The target is an anti-sigma factor antagonist from a Candidatus Aminicenantes bacterium, possibly a single domain of it: MNIRVTKDGDKAIVFLNGTIDIPSAENLKQSLHEILEEDLNEMVLDFGEVDSIGSSGIGALLLTHKEYTARNVKFNIVNLNKEITALFKIIKLDKLFKIKT

The starting design is an 84-residue minibinder: SLIDKIDILAKEAKKSQNYLKSRGVDLPVEEIFLTLAKTDYKLYGNVNLQIVIDTLILIIENKVSEEDYKKVKKAIYKALNEVQ

A model of the two together, with the target as the first chain:
């Protein structure tokens, strides 16, 4: 899994590519934690090239949302595929994240 | 091991439930556990589905009232139908 970060003022857009398995989830969690140490008001996580996600990836997203919310930084997920969107709705992650297909 | 994988998923499900509840979202922990198990089944294959089945069998054998057994059994068959 590759991570690409683009900054636009106080907004960061993070592009993910590949599968979020156990080692990828740890790398994602660490990268998003490091970005949070900057002057940031919004994070957008782009899932446009994410094929699949495991349980550790879901856990990493929930922990990241907790950290970003604690610092009053908006955290949203965009460009989810159909299967991941359905998964997020079943466990009501759509009530925590702004989701766009 | 199978038991270790079940324990990891159960701990993740409970953590997820606790955080969701703190944000005003109330979901049964078993619904989160089954959903996490399904997503791992899609990613890692049939081993995770067998883990779900084996976990539910162990719960049935040792721990539950007849009412809870019926709920767990219904949840197992629902999950199996959704995967196949």
């Amino acid at each position: 899994m590759n991570i690409r970060v683009t900054k636009d003022g106080d907004k960061a857009i993070v592009f993910l590519n590949g599968t979020i398995d156990i080692p990828s989830a740890e790398n994602l969690k660490q990268s998003l934690h490091e970005i949070l140490e900057e002057d940031l008001n919004e994070m957008v996580l782009d899932f446009g090239e994410v094929d699949s996600i495991g349980s550790s990836g879901i856990g990493a997203l929930l922990l990241t949302h907790k950290e970003y919310t604690a610092r009053n930084v908006k955290f949203n997920i965009v460009n989810l595929n159909k299967e991941i969107t359905a998964l997020f709705k079943i466990i009501k992650l759509d009530k925590l994240f702004k989701i766009k297909t | 091991s199978l038991i270790d994988k079940i324990d990891i998923l159960a701990k993740e499900a409970k953590k997820s439930q606790n955080y969701l509840k703190s944000r005003g979202v109330d979901l049964p922990v078993e619904e989160i556990f089954l959903t996490l198990a399904k997503t791992d089944y899609k990613l890692y294959g049939n081993v995770n589905l067998q883990i779900v089945i084996d976990t539910l069998i162990l719960i049935i054998e040792n721990k539950v009232s007849e009412e809870d057994y019926k709920k767990v059994k219904k949840a197992i068959y629902k999950a199996l139908n959704e995967v196949q």

The site spans the target's Thr19 to Ile22, Ser52 to Lys66 and Glu83 to Leu96, mixing hydrophobic helix surfaces with polar and charged groups. The binder initially meets it with helix 1, helix 2 and the loop between them. All structures and binding effects here are computed rather than measured, and may be mistaken. Each design is compared with the parent sequence, meaning the best one so far.

Q: In binder helix 2, Glu31 grazes the target's Ile90, and Leu43 rests on its Thr19 and Asp21. What does E31A/L43P do?

A: It is predicted to be strongly deleterious, and no reliable pose emerges. Proline lacks a backbone NH and may disrupt helix 2, though the alanine could also contribute.

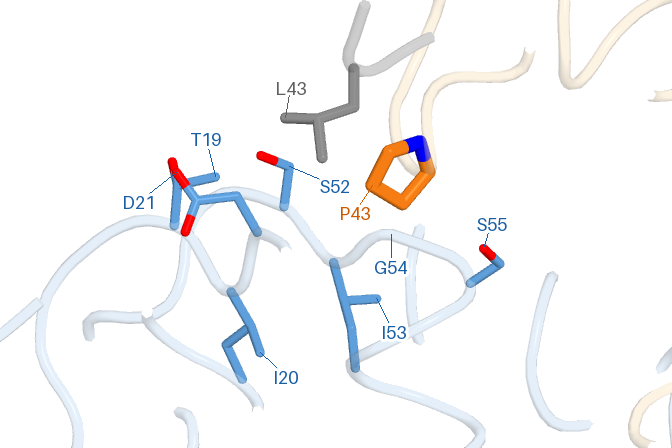
L43P laid onto the parent's pose near target Thr19 and Asp21, with the old side chain gray, the new one orange and target residues blue. These views use one predicted model apiece and draw its polar contacts as dashes; the text goes by what most predictions agree on, which may be fewer bonds.

Q: Binder Thr39 hydrogen-bonds to the target's Ile53 backbone and packs against Gly54 and Leu87, while binder Glu31 skims target Ile90. How does E31K/T39V fare?

A: It outperforms in silico and becomes the parent sequence. Lys31 lies against target Ile90, and Val39 gives up the hydrogen bond but packs against target Gly54, Ser55 and Leu87. Valine resembles threonine with a methyl in place of the hydroxyl, which may suit this largely nonpolar spot. Either edit could be responsible.

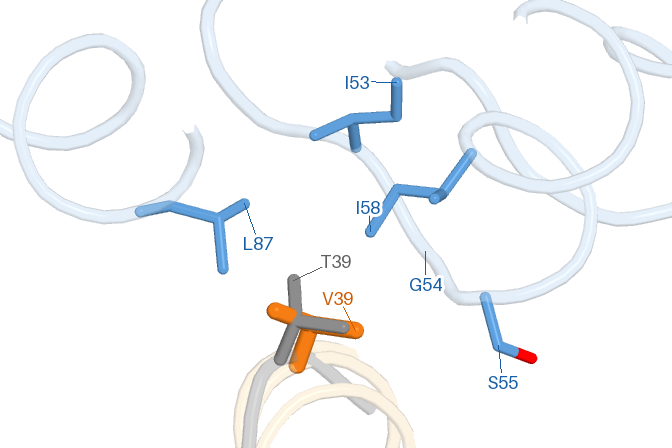
T39V beside target Ile53, Gly54, Ser55 and Leu87.

Q: Binder Lys31 contacts target Ile90, binder Thr35 meets target Leu87 and Ile91, and binder Leu36 meets target Ser55 and Ile58. What follows from K31R/T35S/L36E?

A: The design underperforms badly in silico and cannot be placed with confidence. Glutamate brings a charge toward the target's hydrophobic Ile58 and serine removes a packing methyl, both plausible costs.

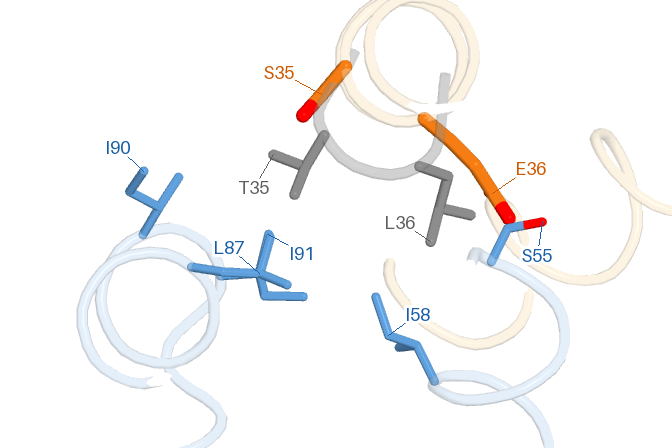
L36E and T35S laid onto the parent's pose near target Ser55, Ile58, Leu87 and Ile91.

Q: Binder Thr35 and Val39 both touch target Leu87, the former also reaching Ile91 and the latter Gly54 and Ser55. What about T35S/V39Y?

A: The pair is predicted to be highly deleterious, leaving the pose uncertain. Tyrosine may be too large for valine's place beside target Gly54, and Ser35 offers less surface for packing.

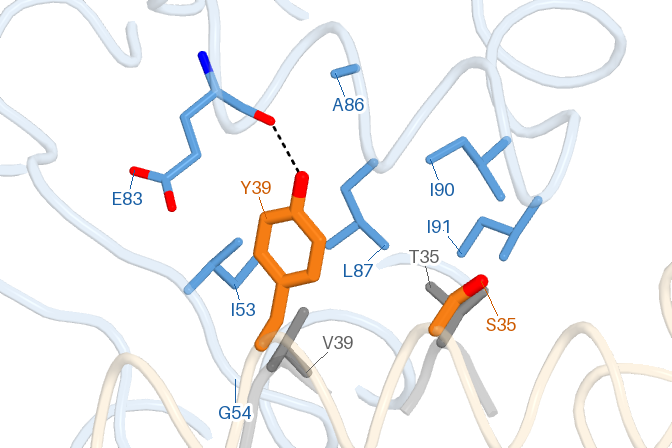
V39Y and T35S near target Gly54, Glu83, Leu87 and Ile91.

Q: Tyr19, in binder helix 1, hydrogen-bonds to target His65 and the Lys66 backbone, and packs against both and Leu96. Binder Leu43 touches target Thr19. How does Y19H/L43M compare?

A: It underperforms by a wide margin in silico, without a dependable pose. The shorter histidine may not reach tyrosine's partners, but methionine's share of the loss is unknown.

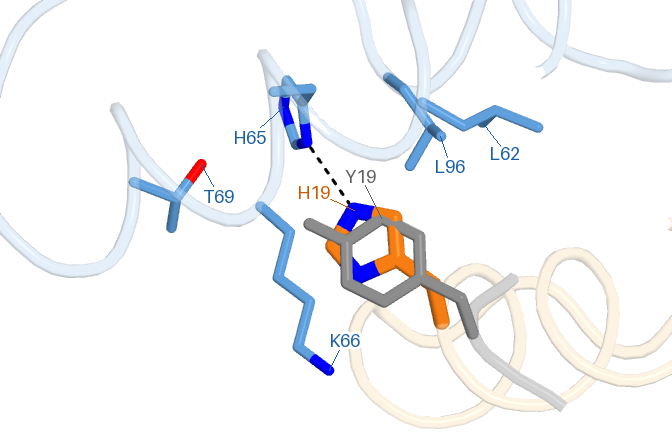
Y19H near target His65, Lys66 and Leu96.

Q: Binder Lys31 and Leu43 lie against target Ile90 and Thr19, respectively. What is the effect of K31Q/L43F?

A: The predicted effect is strongly deleterious. Gln31 hydrogen-bonds to the target's Ile90 backbone and Phe43 still covers target Thr19, so the contacts do not explain the drop.

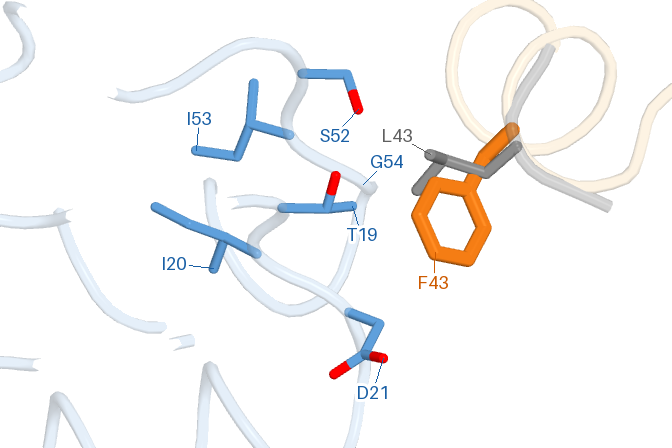
L43F near target Thr19, Ile20 and Asp21.

Q: Binder Ser16 brushes target Leu62, binder Tyr19 bonds to target His65 and Lys66, and binder Lys31 sits on target Ile90. Where does S16F/Y19Q/K31I land?

A: It greatly underperforms in silico. Phe16 nestles among target Ile58, Leu62, Ile91 and Leu93, but Gln19 only grazes target Leu62 and Lys66, and Ile31 hardly reaches target Ile90. The lost hydrogen bonds and packing may outweigh the new hydrophobic contacts.

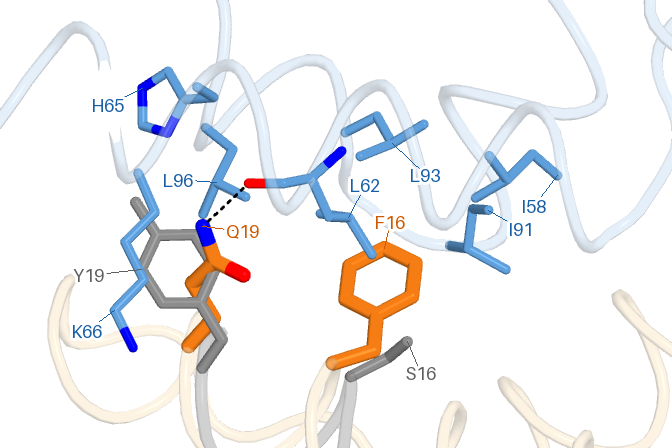
Y19Q and S16F near target Ile58, Leu62, His65, Lys66 and Ile91.

Q: Binder Glu12 and Asp26 make glancing contact with target Gly59 and Lys92, respectively, and binder Leu36 packs against target Ser55 and Ile58. What does E12M/D26I/L36W do?

A: It is predicted to be severely deleterious, and no convincing complex forms. Tryptophan may overfill leucine's space, although removing the acidic residues could matter too.

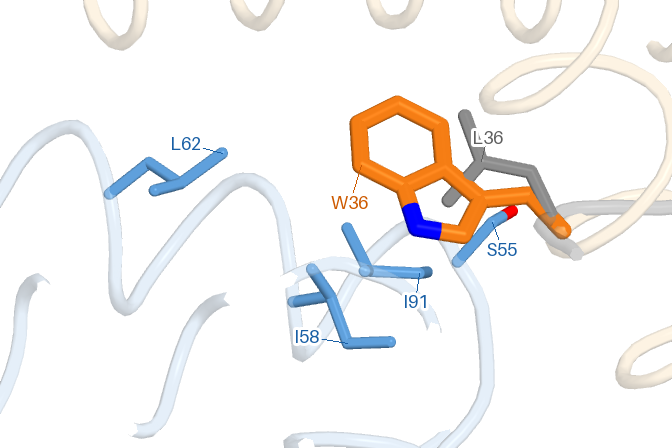
L36W near target Ser55, Ile58, Leu62 and Ile91.

Q: Val25, in the binder's loop, touches target Lys92, and binder Leu43 touches target Thr19. Ile76, in binder helix 4, has no lasting target contact. How does V25I/L43Q/I76V fare?

A: This design underperforms in silico. Ile25 meets target Lys95 and Leu96 as well as Lys92, but Gln43 loses hold of the target and Val76 stays clear of it. Lost packing at binder position 43 is a possible cause, as is a change within the binder's own fold.

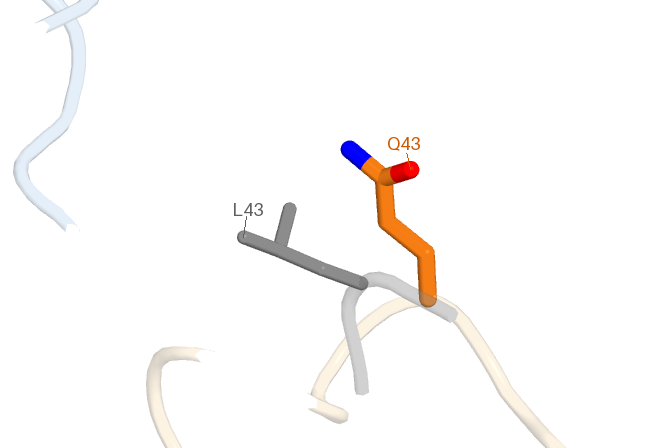
L43Q, with the old binder laid onto the new pose and no target residue close enough to draw.

Q: Binder Ser22 has no regular target partner, binder Lys31 meets target Ile90, and binder Thr35 meets target Leu87 and Ile91. What comes of S22K/K31L/T35V?

A: The combination is predicted to be very deleterious, with an unresolved pose. Leucine and valine look reasonable for this hydrophobic patch, and the contacts offer no explanation.

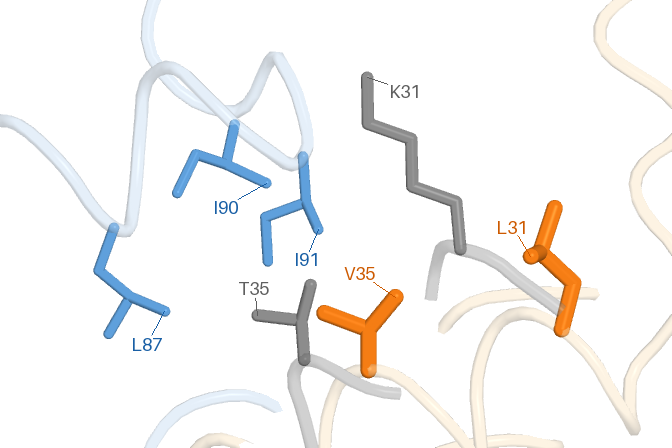
T35V and K31L laid onto the parent's pose near target Leu87, Ile90 and Ile91.

Q: Binder Lys31 packs against target Ile90, binder Leu36 against target Ser55 and Ile58, and binder Leu43 against target Thr19. What about K31L/L36I/L43H?

A: It underperforms heavily in silico and yields no trustworthy pose. Isoleucine branches closer to the backbone than leucine and may fit differently, but with three contact residues changed, the cause cannot be singled out.

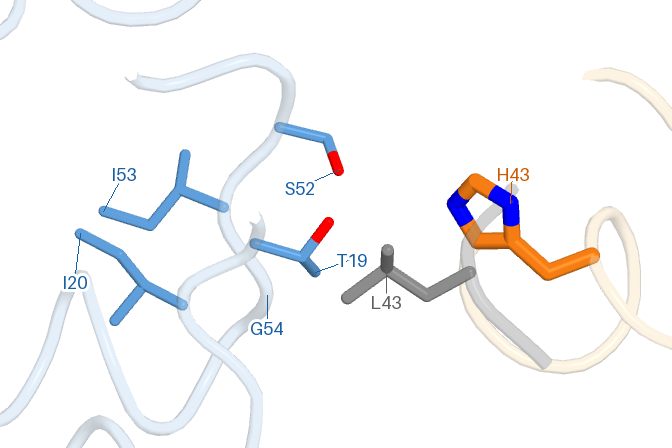
L43H laid onto the parent's pose near target Thr19, Ile20 and Ser52.

Q: Binder Tyr19 engages target His65, Lys66 and Leu96, while binder Leu36 leans on target Ser55 and Ile58. How does Y19R/L36F compare?

A: A large deleterious effect is predicted, and the binder's placement is doubtful. Arginine puts a positive charge near target Lys66, and phenylalanine may be the wrong shape for leucine's site.

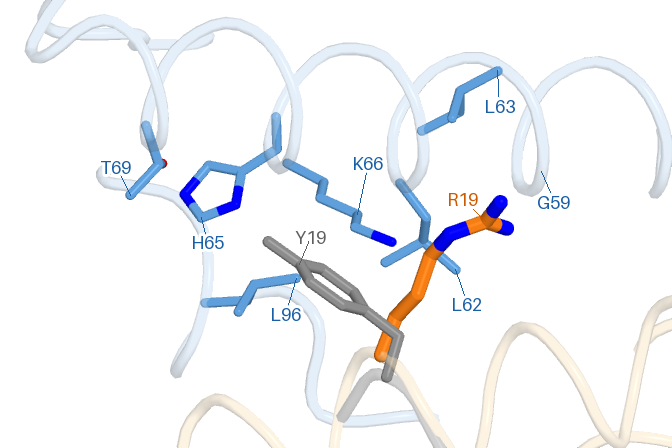
Y19R near target Leu62, His65, Lys66 and Leu96.

Q: Binder Tyr19 hydrogen-bonds to target His65 and Lys66, and binder Tyr44 lightly touches target Asp21 and Ile22. What does Y19I/Y44W do?

A: It sharply underperforms in silico, with no credible pose. Isoleucine's side chain cannot form hydrogen bonds. Every replacement of binder Tyr19 so far has fared poorly, suggesting that this pose relies on it, though each came with other edits.

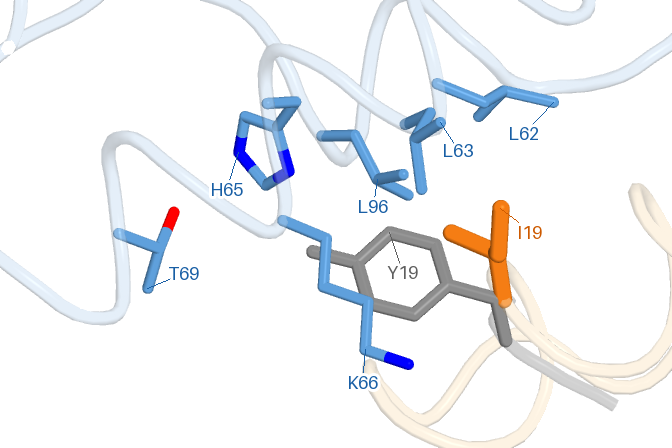
Y19I near target His65, Lys66 and Leu96.

Q: Binder Ser16 skims target Leu62, and binder Val25 rests on target Lys92. Binder Asp40 hydrogen-bonds to both the side chain and backbone of target Ser55. What follows from S16L/V25W/D40H?

A: It is predicted to be strongly beneficial and becomes the parent sequence. The pose shifts: neither Leu16 nor Trp25 keeps a stable target contact, His40 only brushes target Ile22 and Ser55, and binder Tyr19 loses its hydrogen bonds. Instead, binder Pro28, Ile32 and Thr35 gain packing against target Lys92, Ile91 and Ile90, respectively. The benefit probably comes from this reseating, but which edit drives it is unclear.

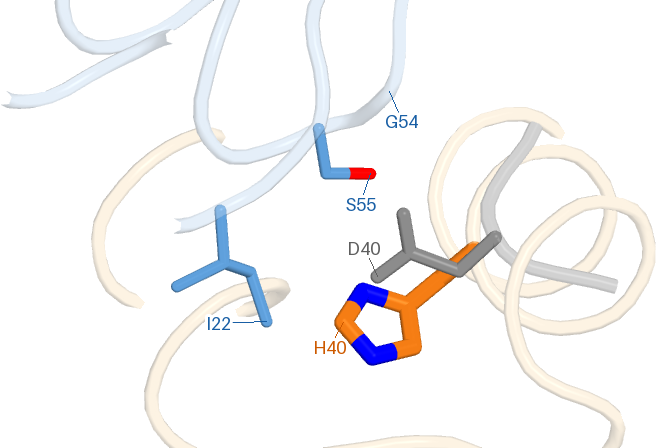
D40H beside target Ile22, Gly54 and Ser55.

Q: Binder Val29 makes no persistent target contact, and binder His40 grazes target Ile22 and Ser55. Lys63, in binder helix 3, packs against target Lys92 and hydrogen-bonds to its backbone. How does V29L/H40D/K63F fare?

A: It outperforms in silico and is carried forward as the parent sequence. Asp40 restores the hydrogen bonds to target Ser55, Phe63 spreads across target Lys92, Lys95 and Leu96, and Leu29 stays off the interface. Binder Thr55 also gains packing on target Ser55, while binder Leu27 leaves target Lys92. A carboxylate suits serine's hydroxyl and backbone NH, and an aromatic ring can cover lysine's hydrocarbon stem without charge repulsion, so both may help. The previous gain evidently does not require keeping His40.

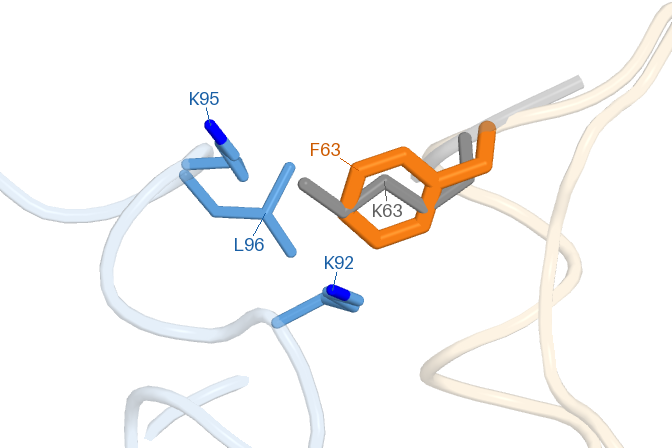
K63F beside target Lys92, Lys95 and Leu96.

Q: Binder Val39 packs against target Gly54 and Leu87. In binder helix 3, Val52 just reaches target Ser55 and Asn62 lies on target Leu96. What is the effect of V39Y/V52H/N62Y?

A: It is predicted to be deleterious. His52 hydrogen-bonds to target Ser55, and Tyr62 bonds to target His65 and the backbones of Leu62 and Lys66. However, Tyr39 trades target Gly54 for Glu83 while keeping Leu87, and binder Leu36 loses a backbone hydrogen bond to target Ser55. As with T35S/V39Y, tyrosine's bulk may unsettle helix 2, though neither design isolates it.

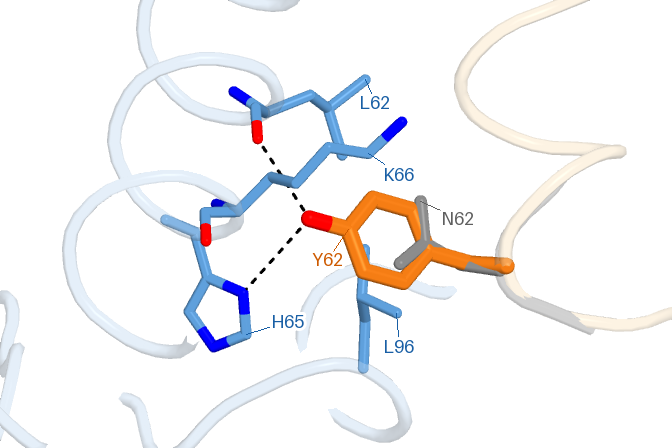
N62Y near target Leu62, His65, Lys66 and Leu96.

The best design overall carries S16L/V25W/V29L/E31K/T39V/K63F, with Asp40 restored. It far outperforms the starting design in silico and has a confidently predicted interface: SLIDKIDILAKEAKKLQNYLKSRGWDLPLEKIFLTLAKVDYKLYGNVNLQIVIDTLILIIENFVSEEDYKKVKKAIYKALNEVQ

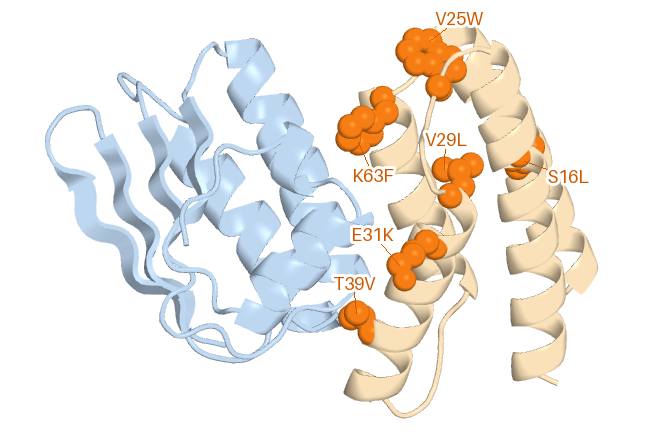
The whole final complex, with the target pale blue, the binder pale orange and side chains that differ from the start shown as orange spheres.

The predictions favor a binder that covers the target's hydrophobic patch with helices 2 and 3. In helix 2, Lys31, Ile32, Thr35 and Leu36 supply nonpolar surface for target Ile90 and Ile91, and compact Val39 fits against target Gly54 and Leu87. Binder Asp40 provides a hydrogen-bond acceptor for target Ser55, binder Lys42 a positive charge for target Glu83, and binder Leu43 and Tyr44 packing along target Thr19, Asp21 and Ile22.

In binder helix 3, Ile51, Thr55, Leu58 and Ile59 extend the packing from target Ile22 and Ser55 to Leu62, Leu63, Ile91 and Leu93. Binder Glu61 pairs with target Lys66, and aromatic Phe63 covers target Lys92, Lys95 and Leu96. Binder Tyr19 appears to matter only in the earlier pose.

The predictions disfavor tyrosine at binder position 39, proline within helix 2, and the replacements tried for binder Thr35, Leu36 and Leu43, although none was tested alone. They favor preserving the overall fit, since added hydrogen bonds or packing can still leave a design that underperforms in silico.